Researcher: The target is Immunity protein 7, with this sequence: MYELVFWNYKEGIYLNHHLVYEAISEEEIVDGLEDLPIEVILNRIANVFSKWEKVDEKSWKNNDGVGAFHIRTTPQSIKIDCYGTEGKTMDKLVDILEEYKCPLYDPQVPERQDEFNE

The starting binder is: NFYKRKLTKRDRERGLKIFYIGVLSILKQKLGEKGKEILEKYFDEFKSILDKAENFDEMEKEVEKFIEKVLN

Predicted structure:
């Protein structure tokens, strides 16, 4: 099982990603995050995954292979649980959220893809 | 490690949702509509193995054992 987590900082704002993840996991509003166009993003995902079965309002299942994902949202965040999904499926989800300026945060590492480290 | 952290009530609801749908996808691919019938028939067992797991890694391992048991 993978968790993919997405949010966007307001311009010039940078916060501790792990504290942001903990706050949005509790469905808290975080000062310094942009509100996301949630319905627009969900529609974009539904269009990209139009060949998948939409099992409920925020859940998809692959009909021509294995894999499932479930989306949870706040006004400022999108969280996607994945099981049995191929890497290319998760890459598509990551690419969609990049269109909305939301780099991936992977809580299992933990790491955000925009994170400067080295 | 986030994979091994203690599961909250919300985490258990997340696990049940995603693993049920994912197992349904796997069993339908292997067995067609019979796979759905089996998962529905053994839902209480499926839920019980997830409720007993201490973390997401254990949930996934128990789910994989359940799938093997069903397919064998």
């Amino acid at each position: 099982m993978y968790e993919l987590v997405f949010w966007n900082y307001k311009e010039g704002i940078y916060l501790n990603h792990h504290l942001v993840y903990e706050a949005i996991s509790e469905e808290e509003i975080v000062d310094g995050l942009e509100d996301l166009p949630i319905e627009v993003i969900l529609n974009r995902i539904a269009n990209v995954f139009s060949k998948w079965e939409k099992v409920d309002e925020k859940s998809w299942k692959n009909n021509d292979g294995v894999g499932a994902f479930h989306i949870r949202t706040t006004p400022q965040s999108i969280k996607i649980d994945c099981y049995g999904t191929e890497g290319k499926t998760m890459d598509k989800l990551v690419d969609i959220l990049e269109e909305y300026k939301c780099p991936l945060y992977d809580p299992q590492v933990p790491e955000r893809q925009d994170e400067f480290n080295e | 490690n986030f994979y091994k952290r203690k599961l909250t009530k919300r985490d258990r609801e997340r696990g049940l949702k995603i693993f049920y749908i994912g197992v349904l996808s796997i069993l339908k691919q292997k067995l067609g509509e019979k796979g759905k019938e089996i998962l529905e028939k053994y839902f209480d067992e499926f839920k019980s193995i997830l409720d007993k797991a201490e973390n997401f890694d254990e949930m996934e391992k128990e789910v994989e054992k359940f799938i093997e048991k069903v397919l064998n």

Modeller: All the structures and binding effects here are computed, and none is measured.

Researcher: The first step makes two swaps in the binder's first helix, Ile21Thr and Ser25Leu. How does it fare?

Modeller: It ranks far lower, so the start remains the reference, the best design so far. There, Ile21 rests against target Val55, Lys61 and Ala68, while binder Ser25 hydrogen-bonds to the backbone of target Gly65 and Gly67. The variant has no reliable predicted placement. Threonine offers less nonpolar surface and leucine lacks a hydroxyl, so either could be responsible.

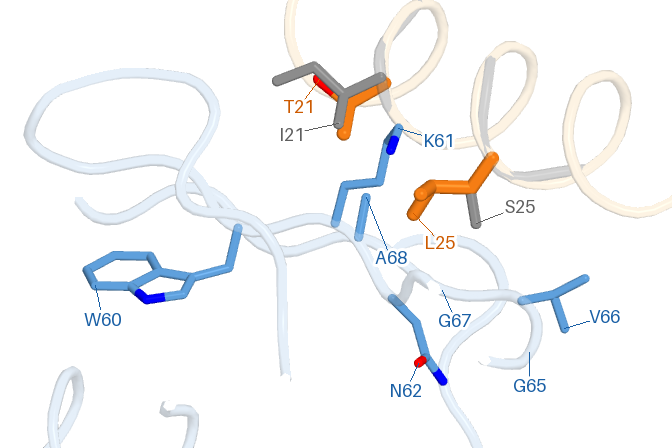
Ile21Thr and Ser25Leu laid onto the earlier pose, with old side chains gray, new ones orange, and target residues, including Lys61, Gly65 and Gly67, blue. Dashes in these pictures mark polar contacts in a single prediction; only those that persist from model to model count as bonds in the text.

Researcher: What about Ile21Leu alone?

Modeller: It ranks about the same and is not kept. Leucine holds on to target Val55 but loses Lys61 and Ala68, while binder Tyr3 gains a hydrogen bond to target Gln108. A similarly sized hydrophobic side chain seems acceptable here.

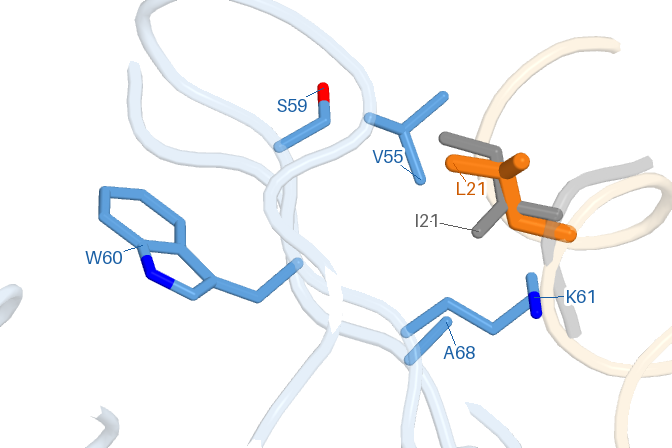
Ile21Leu beside target Val55, Lys61 and Ala68.

Researcher: And Gln29Asn, further along that helix?

Modeller: That ranks higher and becomes the reference. The contact moves from target Gly65 to Val66. Asparagine keeps the amide but is one carbon shorter, which may fit better against this target loop.

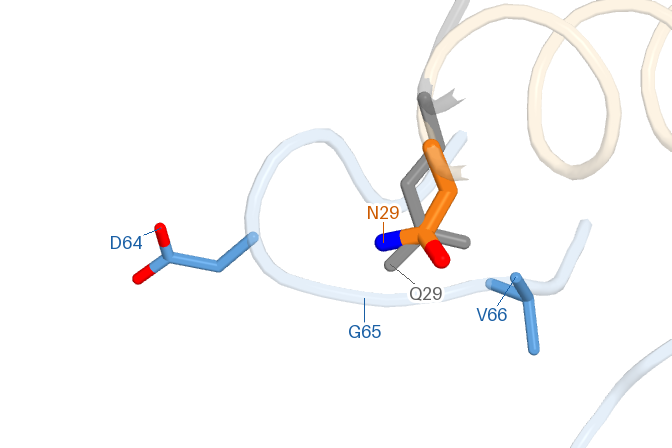
Gln29Asn near target Asp64, Gly65 and Val66.

Researcher: What does Ile26Leu do, in the same helix?

Modeller: It is a large predicted loss, so Ile26 stays. Isoleucine lies against target Val66, and with leucine the binding arrangement becomes uncertain. The two are the same size, which suggests that the position of the branch matters.

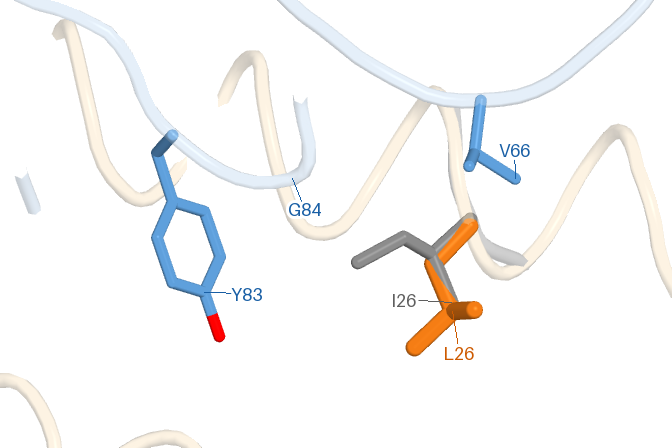
Ile26Leu laid onto the earlier pose, with target Val66, Tyr83 and Gly84.

Researcher: How about Ile18Asn, also in the first helix?

Modeller: It ranks far worse and is dropped. Ile18 nestles among target Met1, Ala68, Phe69, Asp81 and Cys82, mostly strand residues, whereas the variant cannot be placed with confidence. Burying a polar amide on that largely nonpolar patch is probably costly.

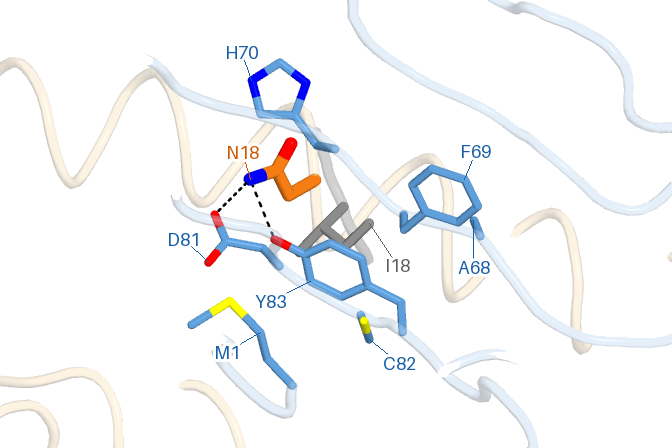
Ile18Asn among target Met1, Ala68, Phe69, Asp81 and Cys82.

Researcher: What happens with Lys28Ala, along that helix?

Modeller: It is expected to hurt greatly, and the reference stands. Binder Lys28 sits near target Lys61, so removing its positive charge might seem useful, yet alanine leaves no dependable pose. The contacts don't explain this result.

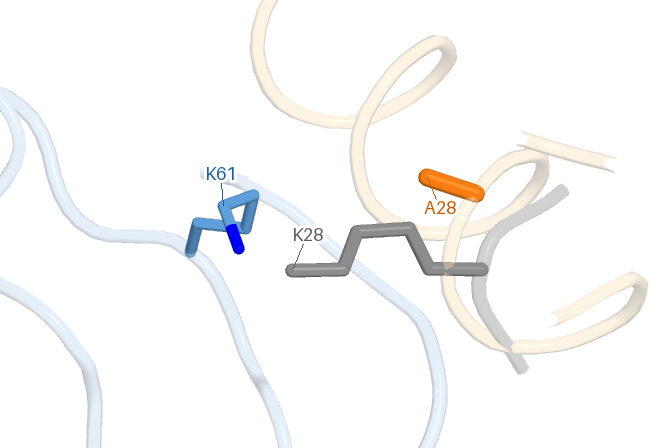
Lys28Ala laid onto the earlier pose, beside target Lys61.

Researcher: Suppose Phe2His, in the binder's opening loop, comes with Tyr42Arg in its second helix?

Modeller: The pair ranks better, and both enter the reference. Phe2 touches target Glu3 beforehand, and His2 touches target Pro107 instead. Position 42 makes no lasting target contact with either side chain. The contacts offer no clear cause, and neither swap can take the credit alone.

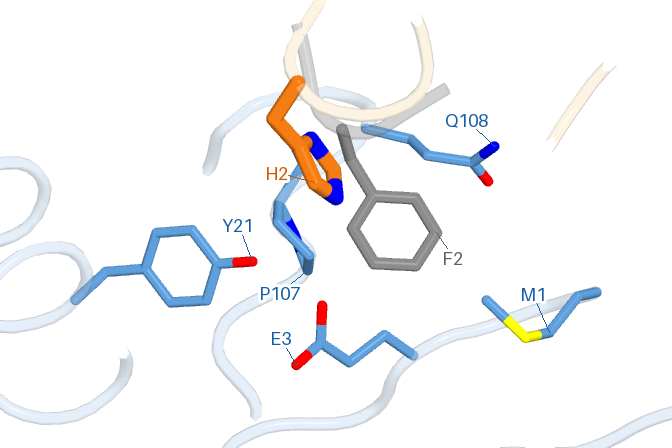
Phe2His with target Glu3, Pro107 and Gln108.

Researcher: And reversing one of those, His2Phe, together with Phe56Leu in the third helix?

Modeller: That ranks far lower, so neither is kept. Position 2 moves from target Pro107 to Met1, and Leu56 touches Met1 as Phe56 does. Binder Arg14 also comes near the like-charged target Lys79. Repulsion or the loss of the ring at 56 could contribute, but this step cannot separate the swaps.

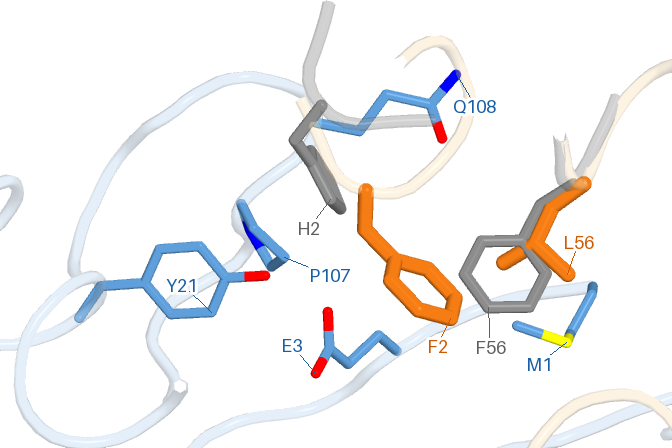
His2Phe and Phe56Leu, with target Met1, Glu3 and Pro107.

Researcher: How does Ile21Leu do on the current reference?

Modeller: The ranking is essentially unchanged, and Ile21 stays. Leucine again keeps only target Val55 of its three partners. Elsewhere, binder Ile18 picks up target Tyr83 and binder Ser25 settles against target Gly67, which may compensate.

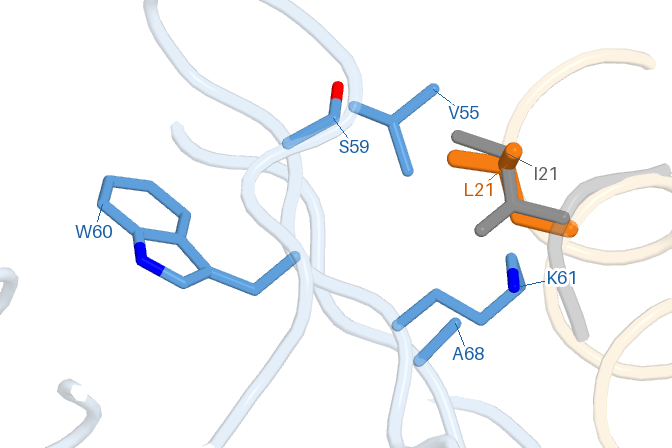
Ile21Leu with target Val55, Ser59, Lys61 and Ala68.

Researcher: And Ile21Lys?

Modeller: A large predicted loss, so it is discarded. Isoleucine's contacts with target Val55, Lys61 and Ala68 give way to an unresolved binding mode. Lysine would bring a charge onto a nonpolar spot beside another lysine, a likely mismatch.

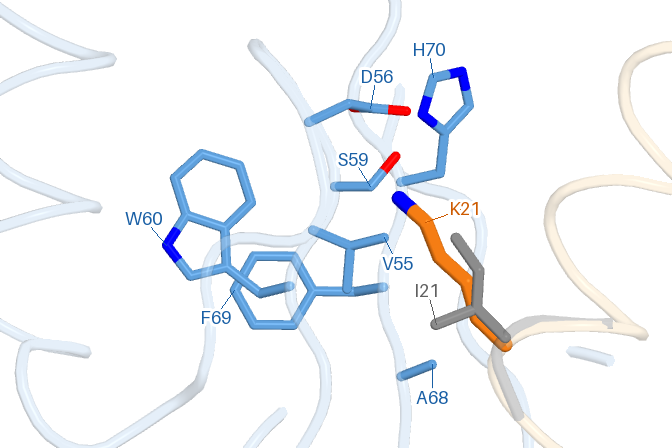
Ile21Lys laid onto the earlier pose, near target Val55, Asp56 and Ala68.

Researcher: Back at position 28, what does Lys28Gln give?

Modeller: It is expected to help and joins the reference. The like-charge pairing with target Lys61 becomes a hydrogen bond, although binder Ser25 loses its bond to the backbone of target Gly65. Since alanine also removes the charge and fares badly, the benefit plausibly needs a long polar side chain that can accept a bond from Lys61.

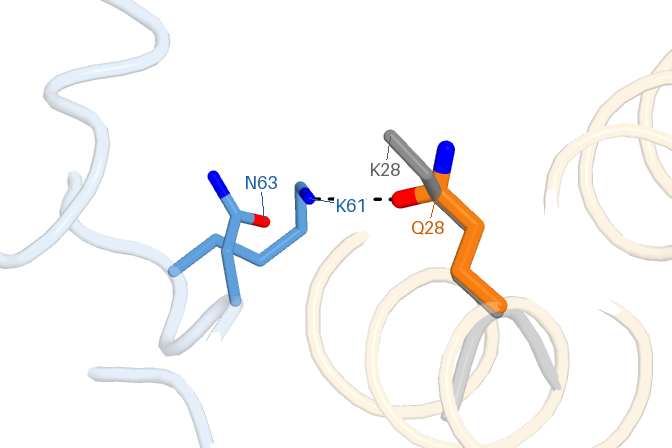
Lys28Gln beside target Lys61 and Asn63.

Researcher: What about His2Phe by itself?

Modeller: It ranks higher and is carried forward. In this background His2 has no stable target contact, while Phe2 lies against target Glu3, Pro107 and Gln108. Binder Tyr3 also gains a hydrogen bond to the backbone of target Met1. The more hydrophobic ring probably seats the loop better. This casts suspicion on Phe56Leu in the earlier pair, though the backgrounds differ.

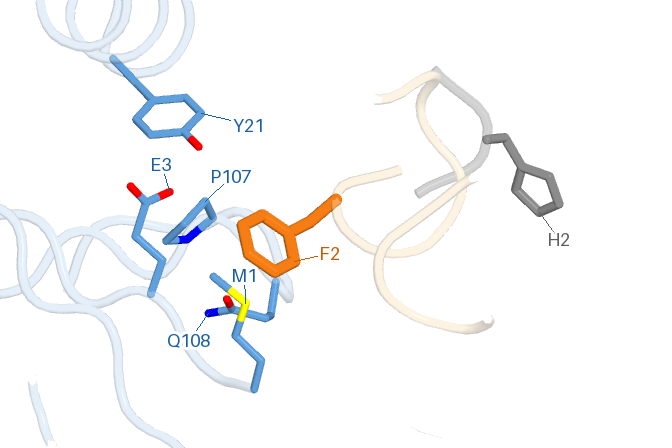
His2Phe with the old binder laid onto the new pose, near target Glu3, Pro107 and Gln108.

Researcher: How does Glu64Tyr, in the third helix, compare?

Modeller: It ranks about level and is not adopted. Glu64 only grazes target Tyr83, and the new tyrosine finds no consistent partner, so the position seems peripheral.

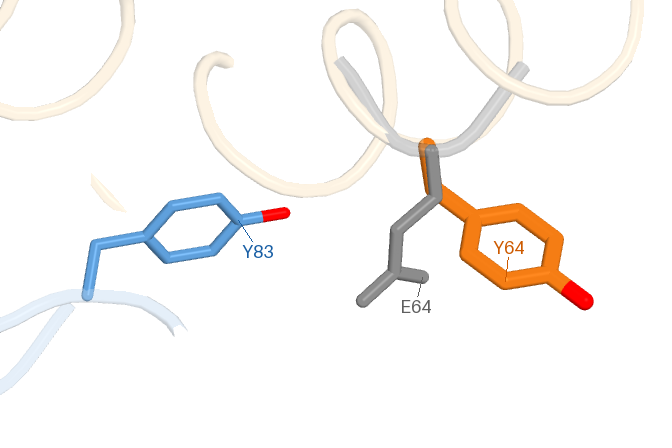
Glu64Tyr with target Tyr83.

Researcher: What if Tyr3Gly, in the opening loop, accompanies Ile21Leu?

Modeller: There is no real predicted change, and the reference holds. Glycine gives up the bond to target Met1 and the contact with target Gln108, while Leu21 retains only target Val55. Binder Arg10 loses its salt bridge to target Glu26. Binder Ser25, however, regains its bond to target Gly65 and rests against Gly67, perhaps offsetting those losses.

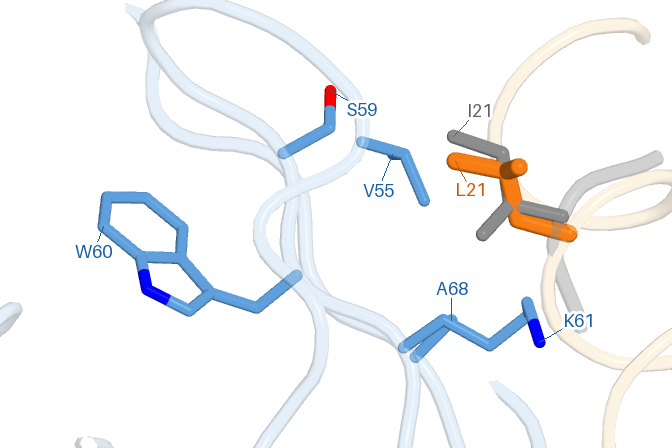
Ile21Leu near target Val55, Lys61 and Ala68.

Researcher: And Gly22Glu, in the first helix?

Modeller: It ranks far worse, so glycine remains. Gly22 just brushes target Ala68 and Tyr83, and the variant has no trustworthy placement. The helix probably passes too close to the target there to fit a long, charged side chain.

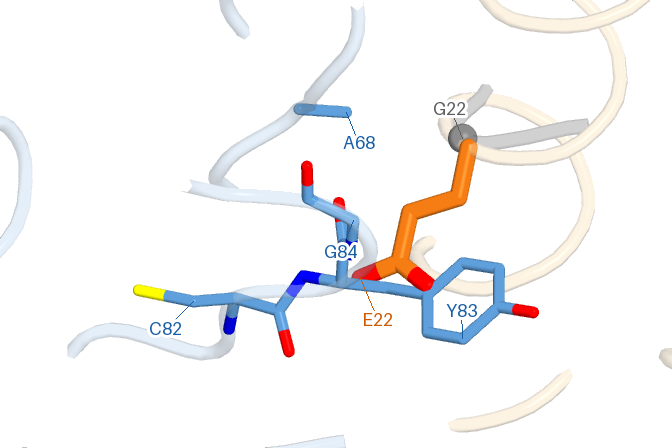
Gly22Glu laid onto the earlier pose, with target Ala68, Cys82 and Tyr83.

Researcher: What does Tyr3Phe do?

Modeller: It is a predicted loss and is left out. The ring still meets target Gln108, but the hydrogen bond to target Met1 goes. Binder Phe2 loses target Gln108, and binder Arg10 trades its salt bridge with target Glu26 for contact with Glu27. The missing hydroxyl may not be the whole cause, because glycine also lacks it and ranks level when paired with Ile21Leu.

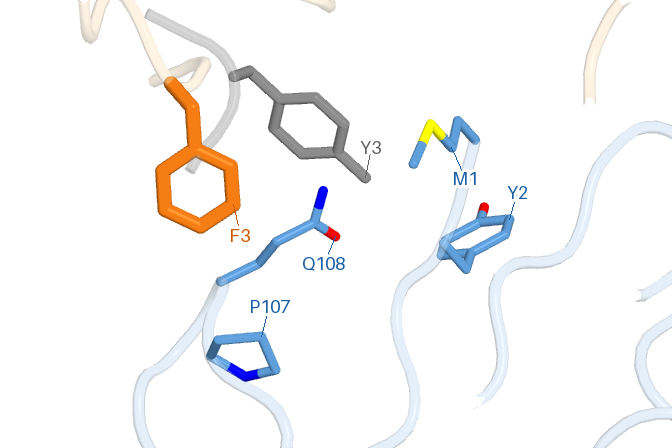
Tyr3Phe near target Met1, Pro107 and Gln108.

Researcher: How do Ile18Val and Ile21Phe fare together?

Modeller: They rank lower, and both isoleucines stay. The smaller Val18 keeps target Met1, Asp81 and Cys82 but loses Ala68, Phe69 and Tyr83. Phe21 keeps target Val55 and exchanges Lys61 and Ala68 for Ser59. Binder Ser25 gains contacts along the target loop from Gly65 to Gly67, apparently not enough to compensate. Either swap could be at fault.

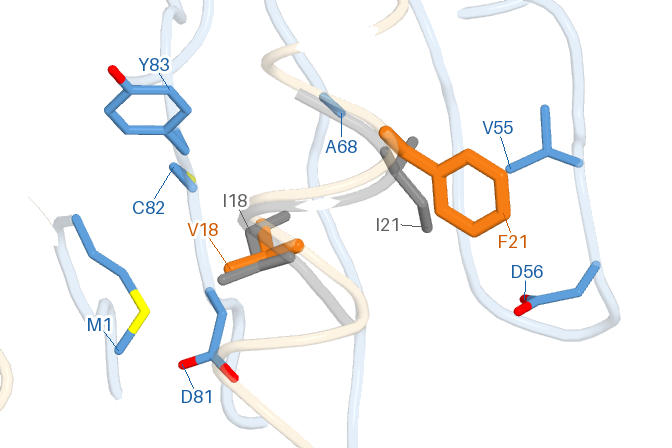
Ile18Val and Ile21Phe with target Met1, Val55, Ala68 and Tyr83.

Researcher: Which design is best overall?

Modeller: The one carrying Lys28Gln, Gln29Asn and Tyr42Arg, with Phe2 restored. It ranks far higher than the start, and its interface is predicted with confidence. Its sequence is: NFYKRKLTKRDRERGLKIFYIGVLSILQNKLGEKGKEILEKRFDEFKSILDKAENFDEMEKEVEKFIEKVLN

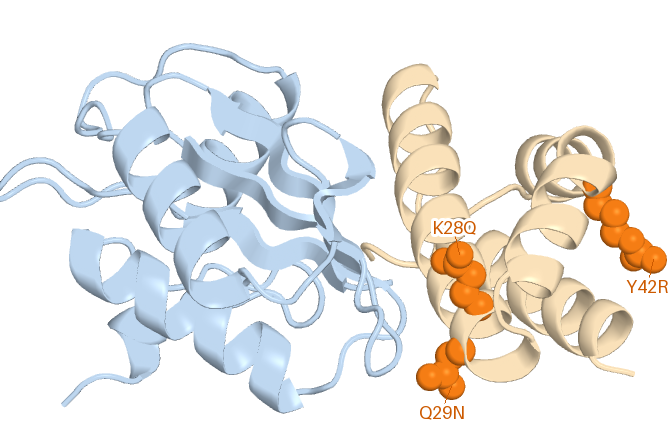
The whole final complex, with the target pale blue, the binder pale orange and side chains that differ from the start as orange spheres.

Researcher: So what does this target want from a binder?

Modeller: The predictions favor a helix laying medium-sized hydrophobic side chains on the target's strands: Ile18 by target Ala68, Phe69 and Tyr83, and isoleucine or leucine at 21 by target Val55. Beside them they favor tiny Gly22. Binder Ser25 bonds to the target loop's backbone, Ile26 and Asn29 meet target Val66, and the neutral amide of Gln28 pairs with target Lys61.

Around that core, binder Phe2 and Tyr3 put aromatic rings near target Gln108, and binder Phe19 and Phe56 cover target Met1. Binder Arg10, Arg14 and Lys17 form modelled salt bridges with the target's acidic residues, though no swap tests them.

The predictions disfavor a polar residue at 18, lysine at 21, glutamate at 22, leucine at 26, alanine at 28 and phenylalanine at 3. Leucine at 25 or 56, valine at 18, and threonine or phenylalanine at 21 also look risky, but that evidence comes only from paired swaps.